# Antibody Fv variants against bacilliredoxin BrxA

Target, bacilliredoxin BrxA: MSMAYEEYMRQLVVPMRRELTGAGFEELTTAEEVENFMEKAEGTTLVVVNSVCGCAAGLARPAATQAVLQNDKTPDNTVTVFAGQDKEATAKMREYFTGQEPSSPSMALLKGKEVVHFIPRHEIEGHDMEEIMKNLTAAFDAHC

Starting Fv, numbered sequentially along each chain: VH: QVQLQESGPGLVKPSQTLSLTCSFSGFSLDDDEVDLGWIRQPSGKGLEWLAYIYGKNYGNYNPSLKSRLTISKDTSKNQVSLKITSVTAADTAVYFCARIFQSVFDYWGQGTLVTVSS VL: DIQMTQSTSSLSASVGDRVTITCRASQRVDYYLAWYQQKPGKAVKLLIYYAKILESGVPSRFSGSGSGTDYTLTISSLQQEDFATYFCQQFGTSRYTFGQGTKLEIK

The predicted pose of the binder on its target:
């Protein structure tokens, strides 16, 4: 990979990262950051597996940010890893998604280190914003 | 060394089902960032996306054709198939399969011509 | 669906010319745009993705520019092997659409 390609791509994805970090998500970009977070985290955590695809742009990111903003019960922590961009962080985070196949975009609700709810790509792509937000907020209501 | 190759019947009669196979090598569809899609091109015309497959066997279809399309994969053979039911002359085209990475078609097959003759 | 329009269906140029091919989207695609090269009897080649990134192995005479709804592919010094049809494609949604193509003929 050329240095010009990596620099362009780094700049291109900045708004995609900011959509989540600007809504209060902590971005984990290395495997060490994921390990440190998961060792210290208490309570419930929403993890968004971010992606460059249009279904993340139009659905996953806005649904996650709006659900956290609008719902009465919300996770204690909100974090994100970027599939395809931060590969080592993504792979490390997925180790905690026991029983779930890799899926991007996706969203996981964890209680401690255990997944209590998982929304894979095929429950995002092909659905509308309202359906995805109801999926998320039902999980928040049940576990947060 | 990503390679894709389409195979198909060449000639299909109207109202029959068109079956296409894409054989690929040099990548895996187990990667959640890699999809495989089908595109067609009628003679002298533009490109029309038909479908792509991802994950365990999840298809996304062009809505104008969705009722007639089925995409599936056989991971053990590194193959993806596309079926189009109830074909007409309008389905005469060159059919391409292509890898999708980061939402773009980065590697294409050579294409296979399918003629629907009345 | 997002309609992609390439207003020029065919254009002729000489080796060494600077050639510009345009593509307009019916709504914003925010750099979710790719350019492809098609030659008869050959596999289609990805040239440019995310509006500006050259695919590996694509000559540096190719460049992409634009934003929002308006995009261009430029060939800075046309070569004999650039005789082909060029398509733009949007991928800002999972319902991919292509422009109609611009055939580049070399005199």
């Amino acid at each position: 990979m050329s240095m010009a390609y990596e620099e362009y791509m780094r700049q291109l994805v900045v708004p995609m990262r900011r959509e989540l970090t600007g809504a209060g998500f902590e971005e984990l970009t290395t495997a060490e950051e994921v390990e440190n977070f998961m060792e210290k985290a208490e309570g419930t955590t929403l993890v968004v597996v971010n992606s460059v695809c249009g279904c993340a742009a139009g659905l996953a990111r806005p649904a996650a940010t709006q659900a956290v903003l609008q719902n009465d019960k919300t996770p204690d922590n909100t974090v994100t890893v970027f599939a395809g961009q931060d590969k080592e962080a993504t792979a490390k985070m997925r180790e905690y998604f026991t029983g779930q196949e890799p899926s991007s975009p996706s969203m996981a609700l964890l209680k401690g280190k255990e997944v209590v709810h998982f929304i894979p790509r095929h429950e995002i792509e092909g659905h509308d914003m309202e359906e995805i937000m109801k999926n998320l907020t039902a999980a928040f209501d049940a576990h947060c | 060394q990503v390679q894709l190759q389409e195979s198909g019947p060449g000639l299909v009669k109207p109202s029959q089902t068109l079956s296409l196979t894409c054989s690929f090598s040099g990548f895996s569809l187990d990667d959640d960032e890699v999809d495989l899609g089908w595109i067609r091109q009628p003679s002298g015309k533009g490109l029309e996306w038909l479908a792509y497959i991802y994950g365990k066997n999840y298809g996304n279809y062009n809505p104008s054709l969705k009722s007639r399309l089925t995409i599936s994969k056989d991971t053990s053979k590194n193959q993806v198939s596309l079926k189009i039911t109830s074909v007409t002359a309008a389905d005469t085209a060159v059919y391409f399969c292509a890898r999708i990475f980061q939402s773009v078609f980065d590697y294409w097959g050579q294409g296979t011509l399918v003629t629907v003759s009345s | 669906d997002i309609q992609m329009t390439q207003s020029t269906s065919s254009l002729s140029a000489s080796v060494g010319d600077r050639v510009t091919i345009t593509c307009r989207a019916s709504q914003r695609v925010d750099y979710y745009l790719a350019w492809y090269q098609q030659k008869p009897g050959k596999a289609v080649k990805l040239l440019i993705y995310y509006a500006k990134i050259l695919e590996s192995g694509v000559p540096s005479r190719f460049s992409g520019s634009g934003s929002g709804t308006d995009y261009t592919l430029t060939i800075s010094s046309l070569q004999q092997e650039d005789f082909a049809t060029y398509f733009c494609q949007q991928f800002g949604t999972s319902r991919y659409t292509f422009g109609q193509g611009t055939k580049l003929e070399i005199k």

All structures and effects on binding described here are computed, not measured.

## VH p.Phe101Tyr

Is binding to BrxA preserved in the VH p.Phe101Tyr variant?

Result: Yes, predicted binding is essentially preserved. In CDR-H3, phenylalanine makes no stable contact with the target, and tyrosine only grazes BrxA Lys87. The added hydroxyl seems to offer little here, and the starting design stays.

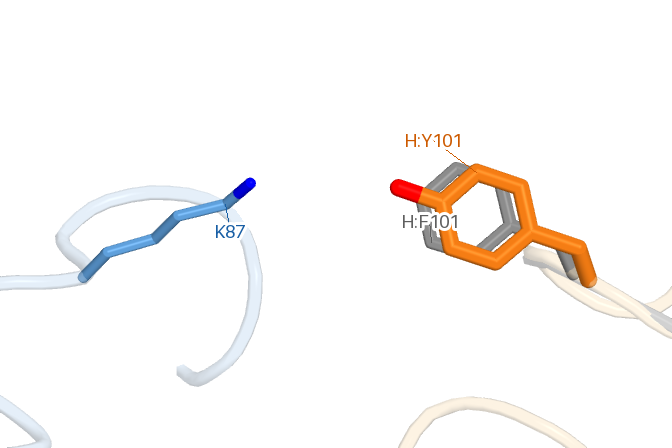
VH p.Phe101Tyr near BrxA Lys87, with the old side chain gray, the new one orange and the target blue. Dashes in these pictures mark polar contacts in a single prediction; some don't hold up in repeat predictions, and the text doesn't count them.

## VL p.Lys52Ser

Should VL p.Lys52Ser be avoided?

Result: Not necessarily; it is predicted to be neutral. Lysine in CDR-L2 rests against BrxA Tyr8, whereas serine hydrogen-bonds to it. One interaction may offset the other. VL Tyr32 and Tyr49 also gain contacts without clear benefit, and the change is not kept.

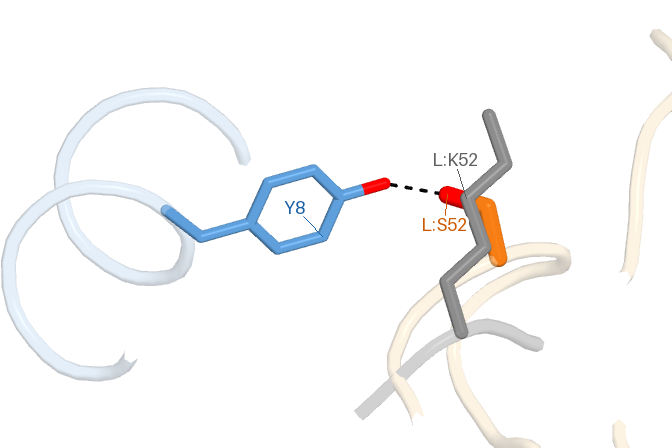
VL p.Lys52Ser beside BrxA Tyr8.

## VH p.Phe105Met

Is VH p.Phe105Met an improvement or a regression over the best design so far?

Result: An improvement in predicted binding. Neither side chain at this CDR-H3 position holds a target contact, so direct contacts do not explain the gain. VL Tyr32 now packs against BrxA Val52, perhaps because flexible methionine lets neighboring loops settle differently. The change is carried forward.

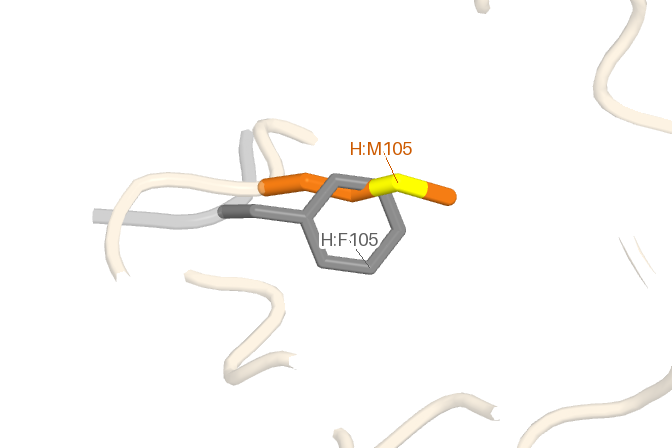
VH p.Phe105Met, with no target residue near enough to draw.

## VL p.Tyr31Leu

VL p.Tyr31Leu would impair recognition of BrxA. True?

Result: Not true; modelled recognition stays steady. The CDR-L1 tyrosine lies against BrxA's helical Leu12 and Met16. Leucine loses both contacts, and VL Tyr32 stops packing against BrxA Val52. These contacts appear dispensable, but the change is not adopted.

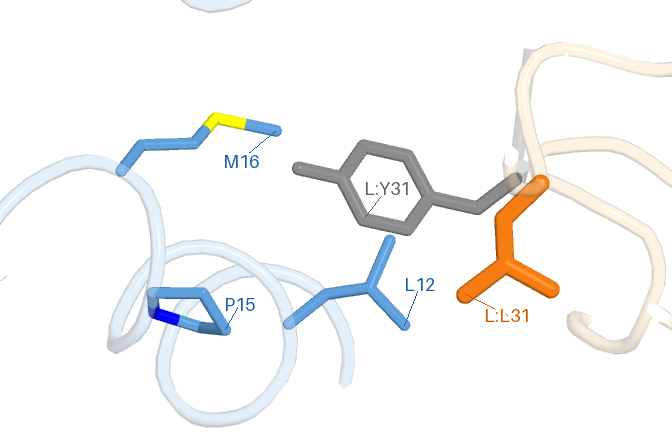
VL p.Tyr31Leu with BrxA Leu12, Pro15 and Met16.

## VH p.Glu33Gln/p.Phe101Tyr

In which direction does VH p.Glu33Gln/p.Phe101Tyr push binding?

Result: Upward, by prediction. In CDR-H1, glutamate only skims BrxA Ala83, Gly84 and Lys87, while uncharged glutamine packs against Gly84 and hydrogen-bonds to Ser104. VH Tyr101 again just brushes BrxA Lys87. New hydrogen bonds also link VH Asp32, Tyr54 and Gln102 to BrxA Ser104, Glu125 and the Gly84 backbone, respectively.

Glutamine's amide may suit these target loops, but that change is never tested alone, so the credit belongs to the pair. Both are carried forward.

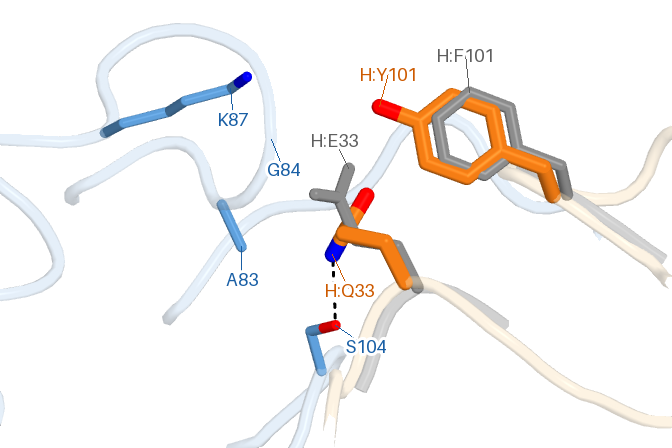
VH p.Glu33Gln/p.Phe101Tyr with BrxA Ala83, Gly84, Lys87 and Ser104.

## VL p.Tyr31Phe

Does VL p.Tyr31Phe compromise binding?

Result: No, predicted binding is intact. Both rings rest on BrxA Leu12, a nonpolar contact that seems not to need the hydroxyl. With nothing gained, tyrosine stays.

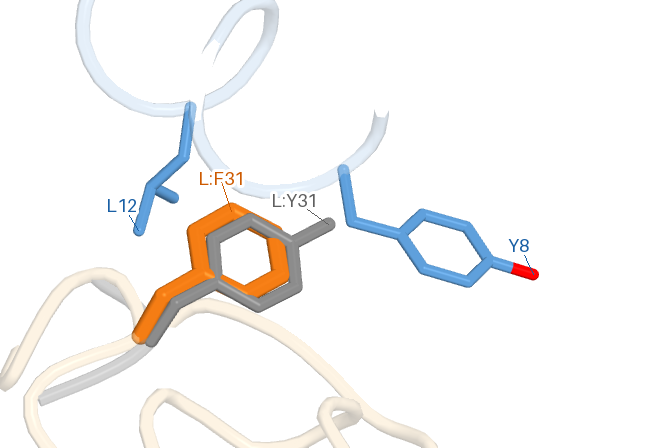
VL p.Tyr31Phe near BrxA Tyr8 and Leu12.

## VH p.Asp32Ser

Is binding preserved in the VH p.Asp32Ser variant?

Result: No, predicted binding is greatly reduced. This CDR-H1 aspartate forms a salt bridge with BrxA Arg94 and a side-chain hydrogen bond to Ser104. Serine loses both, although packing against BrxA Pro102 and a backbone hydrogen bond to Ser104 remain. A short, neutral side chain probably cannot replace a carboxylate facing arginine. Aspartate is retained.

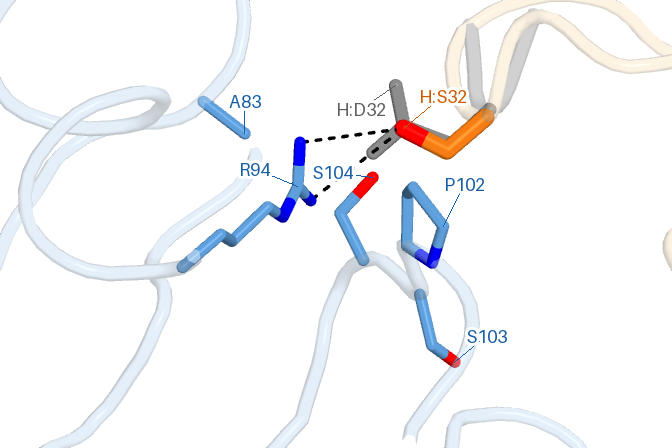
VH p.Asp32Ser among BrxA Arg94, Pro102 and Ser104.

## VH p.Tyr54Asn

Should VH p.Tyr54Asn be avoided?

Result: Yes, computed binding drops sharply. The CDR-H2 tyrosine lies against BrxA Arg121 and His122 and hydrogen-bonds to Glu125. Asparagine keeps none of this, probably because it lacks the ring's reach and surface. Hydrogen bonds from the VH Asp32 backbone, VH Gln102 and VL Ser94 also vanish, suggesting a wider disturbance. Tyrosine stays.

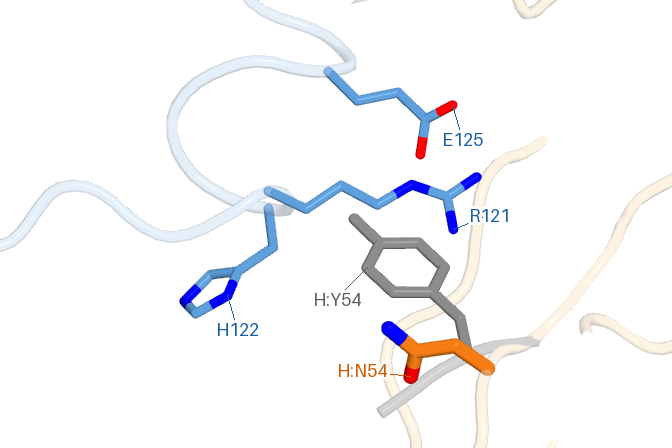
VH p.Tyr54Asn with BrxA Arg121, His122 and Glu125.

## VH p.Tyr101Arg/VL p.Tyr50Val

Is VH p.Tyr101Arg/VL p.Tyr50Val an improvement or a regression?

Result: A large regression in predicted binding. VH Arg101 loses tyrosine's faint contact with BrxA Lys87. In CDR-L2, VL Tyr50 packs against BrxA Met9 and Leu12 and hydrogen-bonds through its backbone to Tyr8. Valine touches Tyr8 and Leu12 but gives up Met9 and that bond, and hydrogen bonds shift elsewhere too.

Thinner coverage of the helix or a positive charge near lysine could be responsible, but this variant cannot separate them. Neither change is kept.

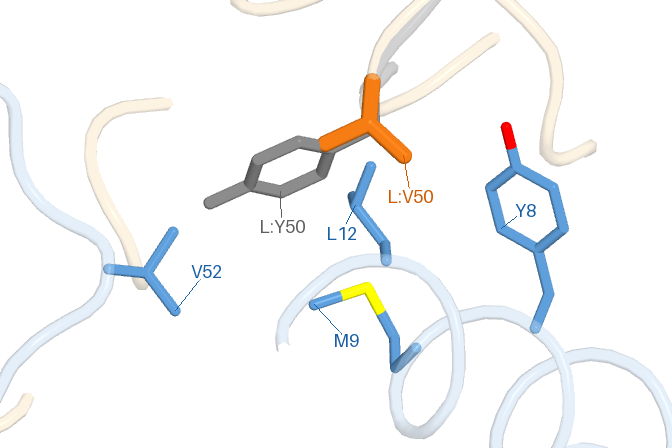
VL p.Tyr50Val with BrxA Tyr8, Met9, Leu12 and Val52.

## VH p.Tyr58Gln/VL p.Tyr31Phe

VH p.Tyr58Gln/VL p.Tyr31Phe would impair recognition. True?

Result: Not true; recognition is predicted to hold steady. Glutamine in CDR-H2 meets BrxA His122 as tyrosine does, and VL Phe31 maintains the contact with BrxA Leu12. An aromatic ring seems optional at VH position 58. The pair is set aside.

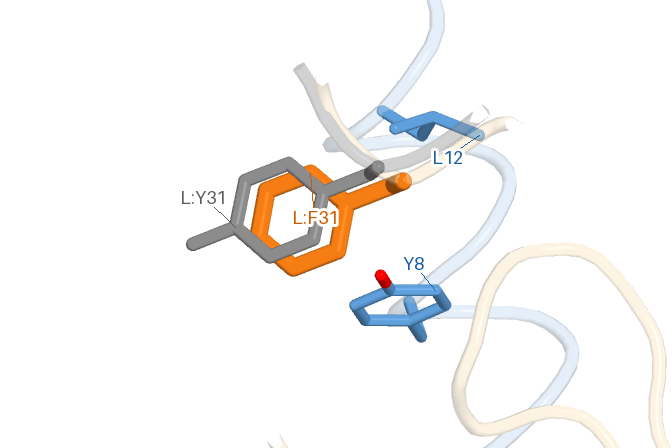
VL p.Tyr31Phe beside BrxA Tyr8 and Leu12.

## VL p.Tyr32Asn

In which direction does VL p.Tyr32Asn push binding?

Result: Nowhere much; predicted binding stays put. This CDR-L1 tyrosine hydrogen-bonds to the BrxA Val52 backbone and packs against Val52 and Cys53, while asparagine has no lasting contact. VH Asn60 gains a hydrogen bond to BrxA Glu125 as VL Ser94 loses its packing there. The contacts do not readily explain this tolerance, and tyrosine stays.

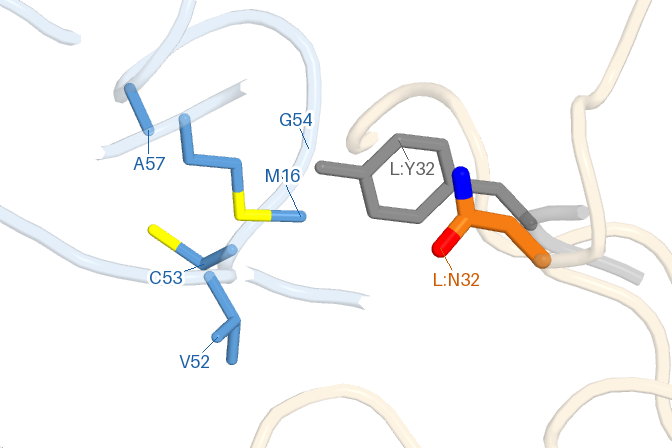
VL p.Tyr32Asn with BrxA Met16, Val52, Cys53, Gly54 and Ala57.

## VL p.Ile53Gly

Does VL p.Ile53Gly compromise binding?

Result: It doesn't; it is predicted to strengthen it. Isoleucine in CDR-L2 sits against BrxA Tyr5 and Tyr8, whereas glycine hardly reaches Tyr8. Meanwhile, VH Tyr101 gains packing with BrxA Met1 and Tyr5, and VH Gln102 gains a hydrogen bond to that same Tyr5. Removing the branched side chain may let the target's N-terminal end settle against CDR-H3. The change is carried forward.

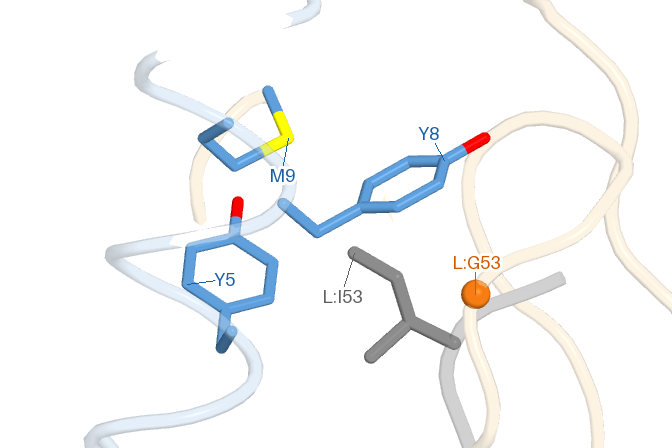
VL p.Ile53Gly near BrxA Tyr5, Tyr8 and Met9.

## VL p.Ser94Tyr

Is binding preserved in the VL p.Ser94Tyr variant?

Result: Yes, modelled binding is essentially unchanged. Serine in CDR-L3 touches BrxA Glu125 and hydrogen-bonds to it. Tyrosine trades that bond for packing that extends to BrxA Gly126, while VH Asn60 picks up a bond to Glu125. The exchange appears even, and serine stays.

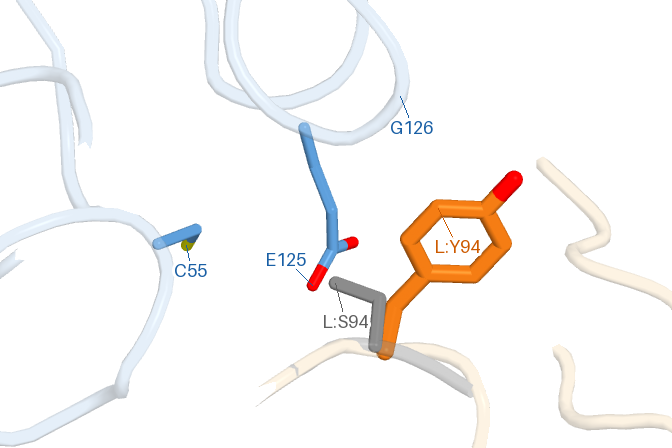
VL p.Ser94Tyr with BrxA Cys55, Glu125 and Gly126.

## VH p.Gln33Asp

Should VH p.Gln33Asp be avoided?

Result: Not necessarily; its computed effect is neutral. Aspartate loses glutamine's hydrogen bond to BrxA Ser104 and only brushes Gly84 and Lys87. The salt bridge from VH Lys56 to BrxA Glu101 also disappears. Glutamine is retained, although its contacts appear inessential in this background.

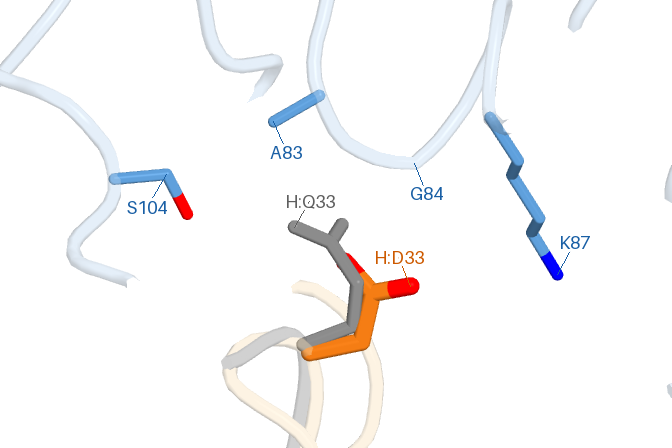
VH p.Gln33Asp with BrxA Ala83, Gly84, Lys87 and Ser104.

## VL p.Tyr32Ser

Is VL p.Tyr32Ser an improvement or a regression over the best design so far?

Result: Neither; it is predicted to perform on par. Serine gives up tyrosine's hydrogen bond to the BrxA Val52 backbone and its packing against Cys53, Gly54 and Ala57. The VH Lys56 salt bridge is lost too. As with asparagine, the outcome suggests that this ring contributes less than its contacts imply. The change is not kept.

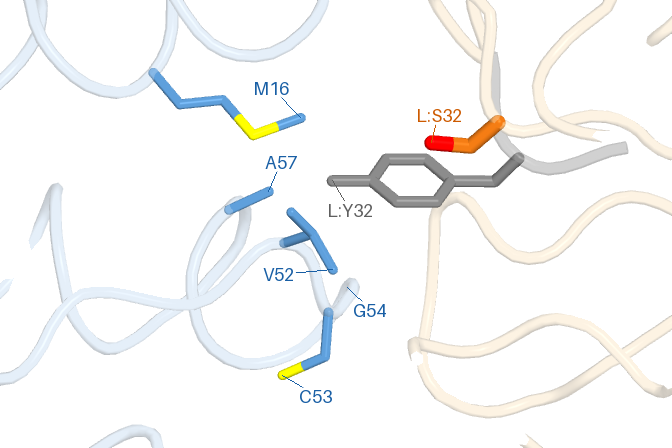
VL p.Tyr32Ser with BrxA Met16, Val52, Cys53, Gly54 and Ala57.

## The best design overall

The top-ranked design combines VH p.Glu33Gln/p.Phe101Tyr/p.Phe105Met with VL p.Ile53Gly. Its predicted binding is far better than the starting design's, and its interface is modelled with confidence.

Final sequence: VH: QVQLQESGPGLVKPSQTLSLTCSFSGFSLDDDQVDLGWIRQPSGKGLEWLAYIYGKNYGNYNPSLKSRLTISKDTSKNQVSLKITSVTAADTAVYFCARIYQSVMDYWGQGTLVTVSS VL: DIQMTQSTSSLSASVGDRVTITCRASQRVDYYLAWYQQKPGKAVKLLIYYAKGLESGVPSRFSGSGSGTDYTLTISSLQQEDFATYFCQQFGTSRYTFGQGTKLEIK

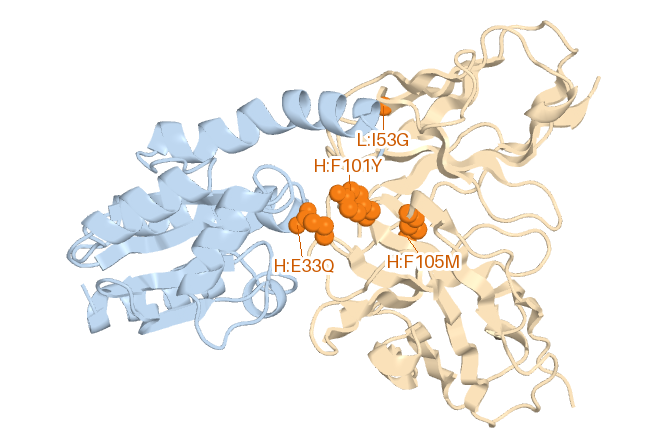
The final complex, with BrxA pale blue, the Fv pale orange and side chains that differ from the start as orange spheres.

## What does BrxA want from a binder?

The predictions most clearly favor a carboxylate at VH 32, facing BrxA Arg94 and Ser104, and a large, hydrogen-bonding aromatic at VH 54, against BrxA Arg121, His122 and Glu125. Nearby, VH Asp35 pairs with BrxA Arg121 and VH Tyr52 bonds to BrxA Glu125, though no variant tests either.

Along the target's N-terminal helix, they favor tyrosines at VL 50 and VH 101, with glycine at VL 53 apparently leaving room for CDR-H3 contacts. They also favor methionine at VH 105, probably indirectly. Glutamine at VH 33 helps as part of a pair, although aspartate later does about as well. VL 31, 32, 52 and 94 and VH 58 tolerate the replacements tried, so a visible contact need not be an important one.

The predictions argue against serine at VH 32, asparagine at VH 54, and the combination of arginine at VH 101 with valine at VL 50.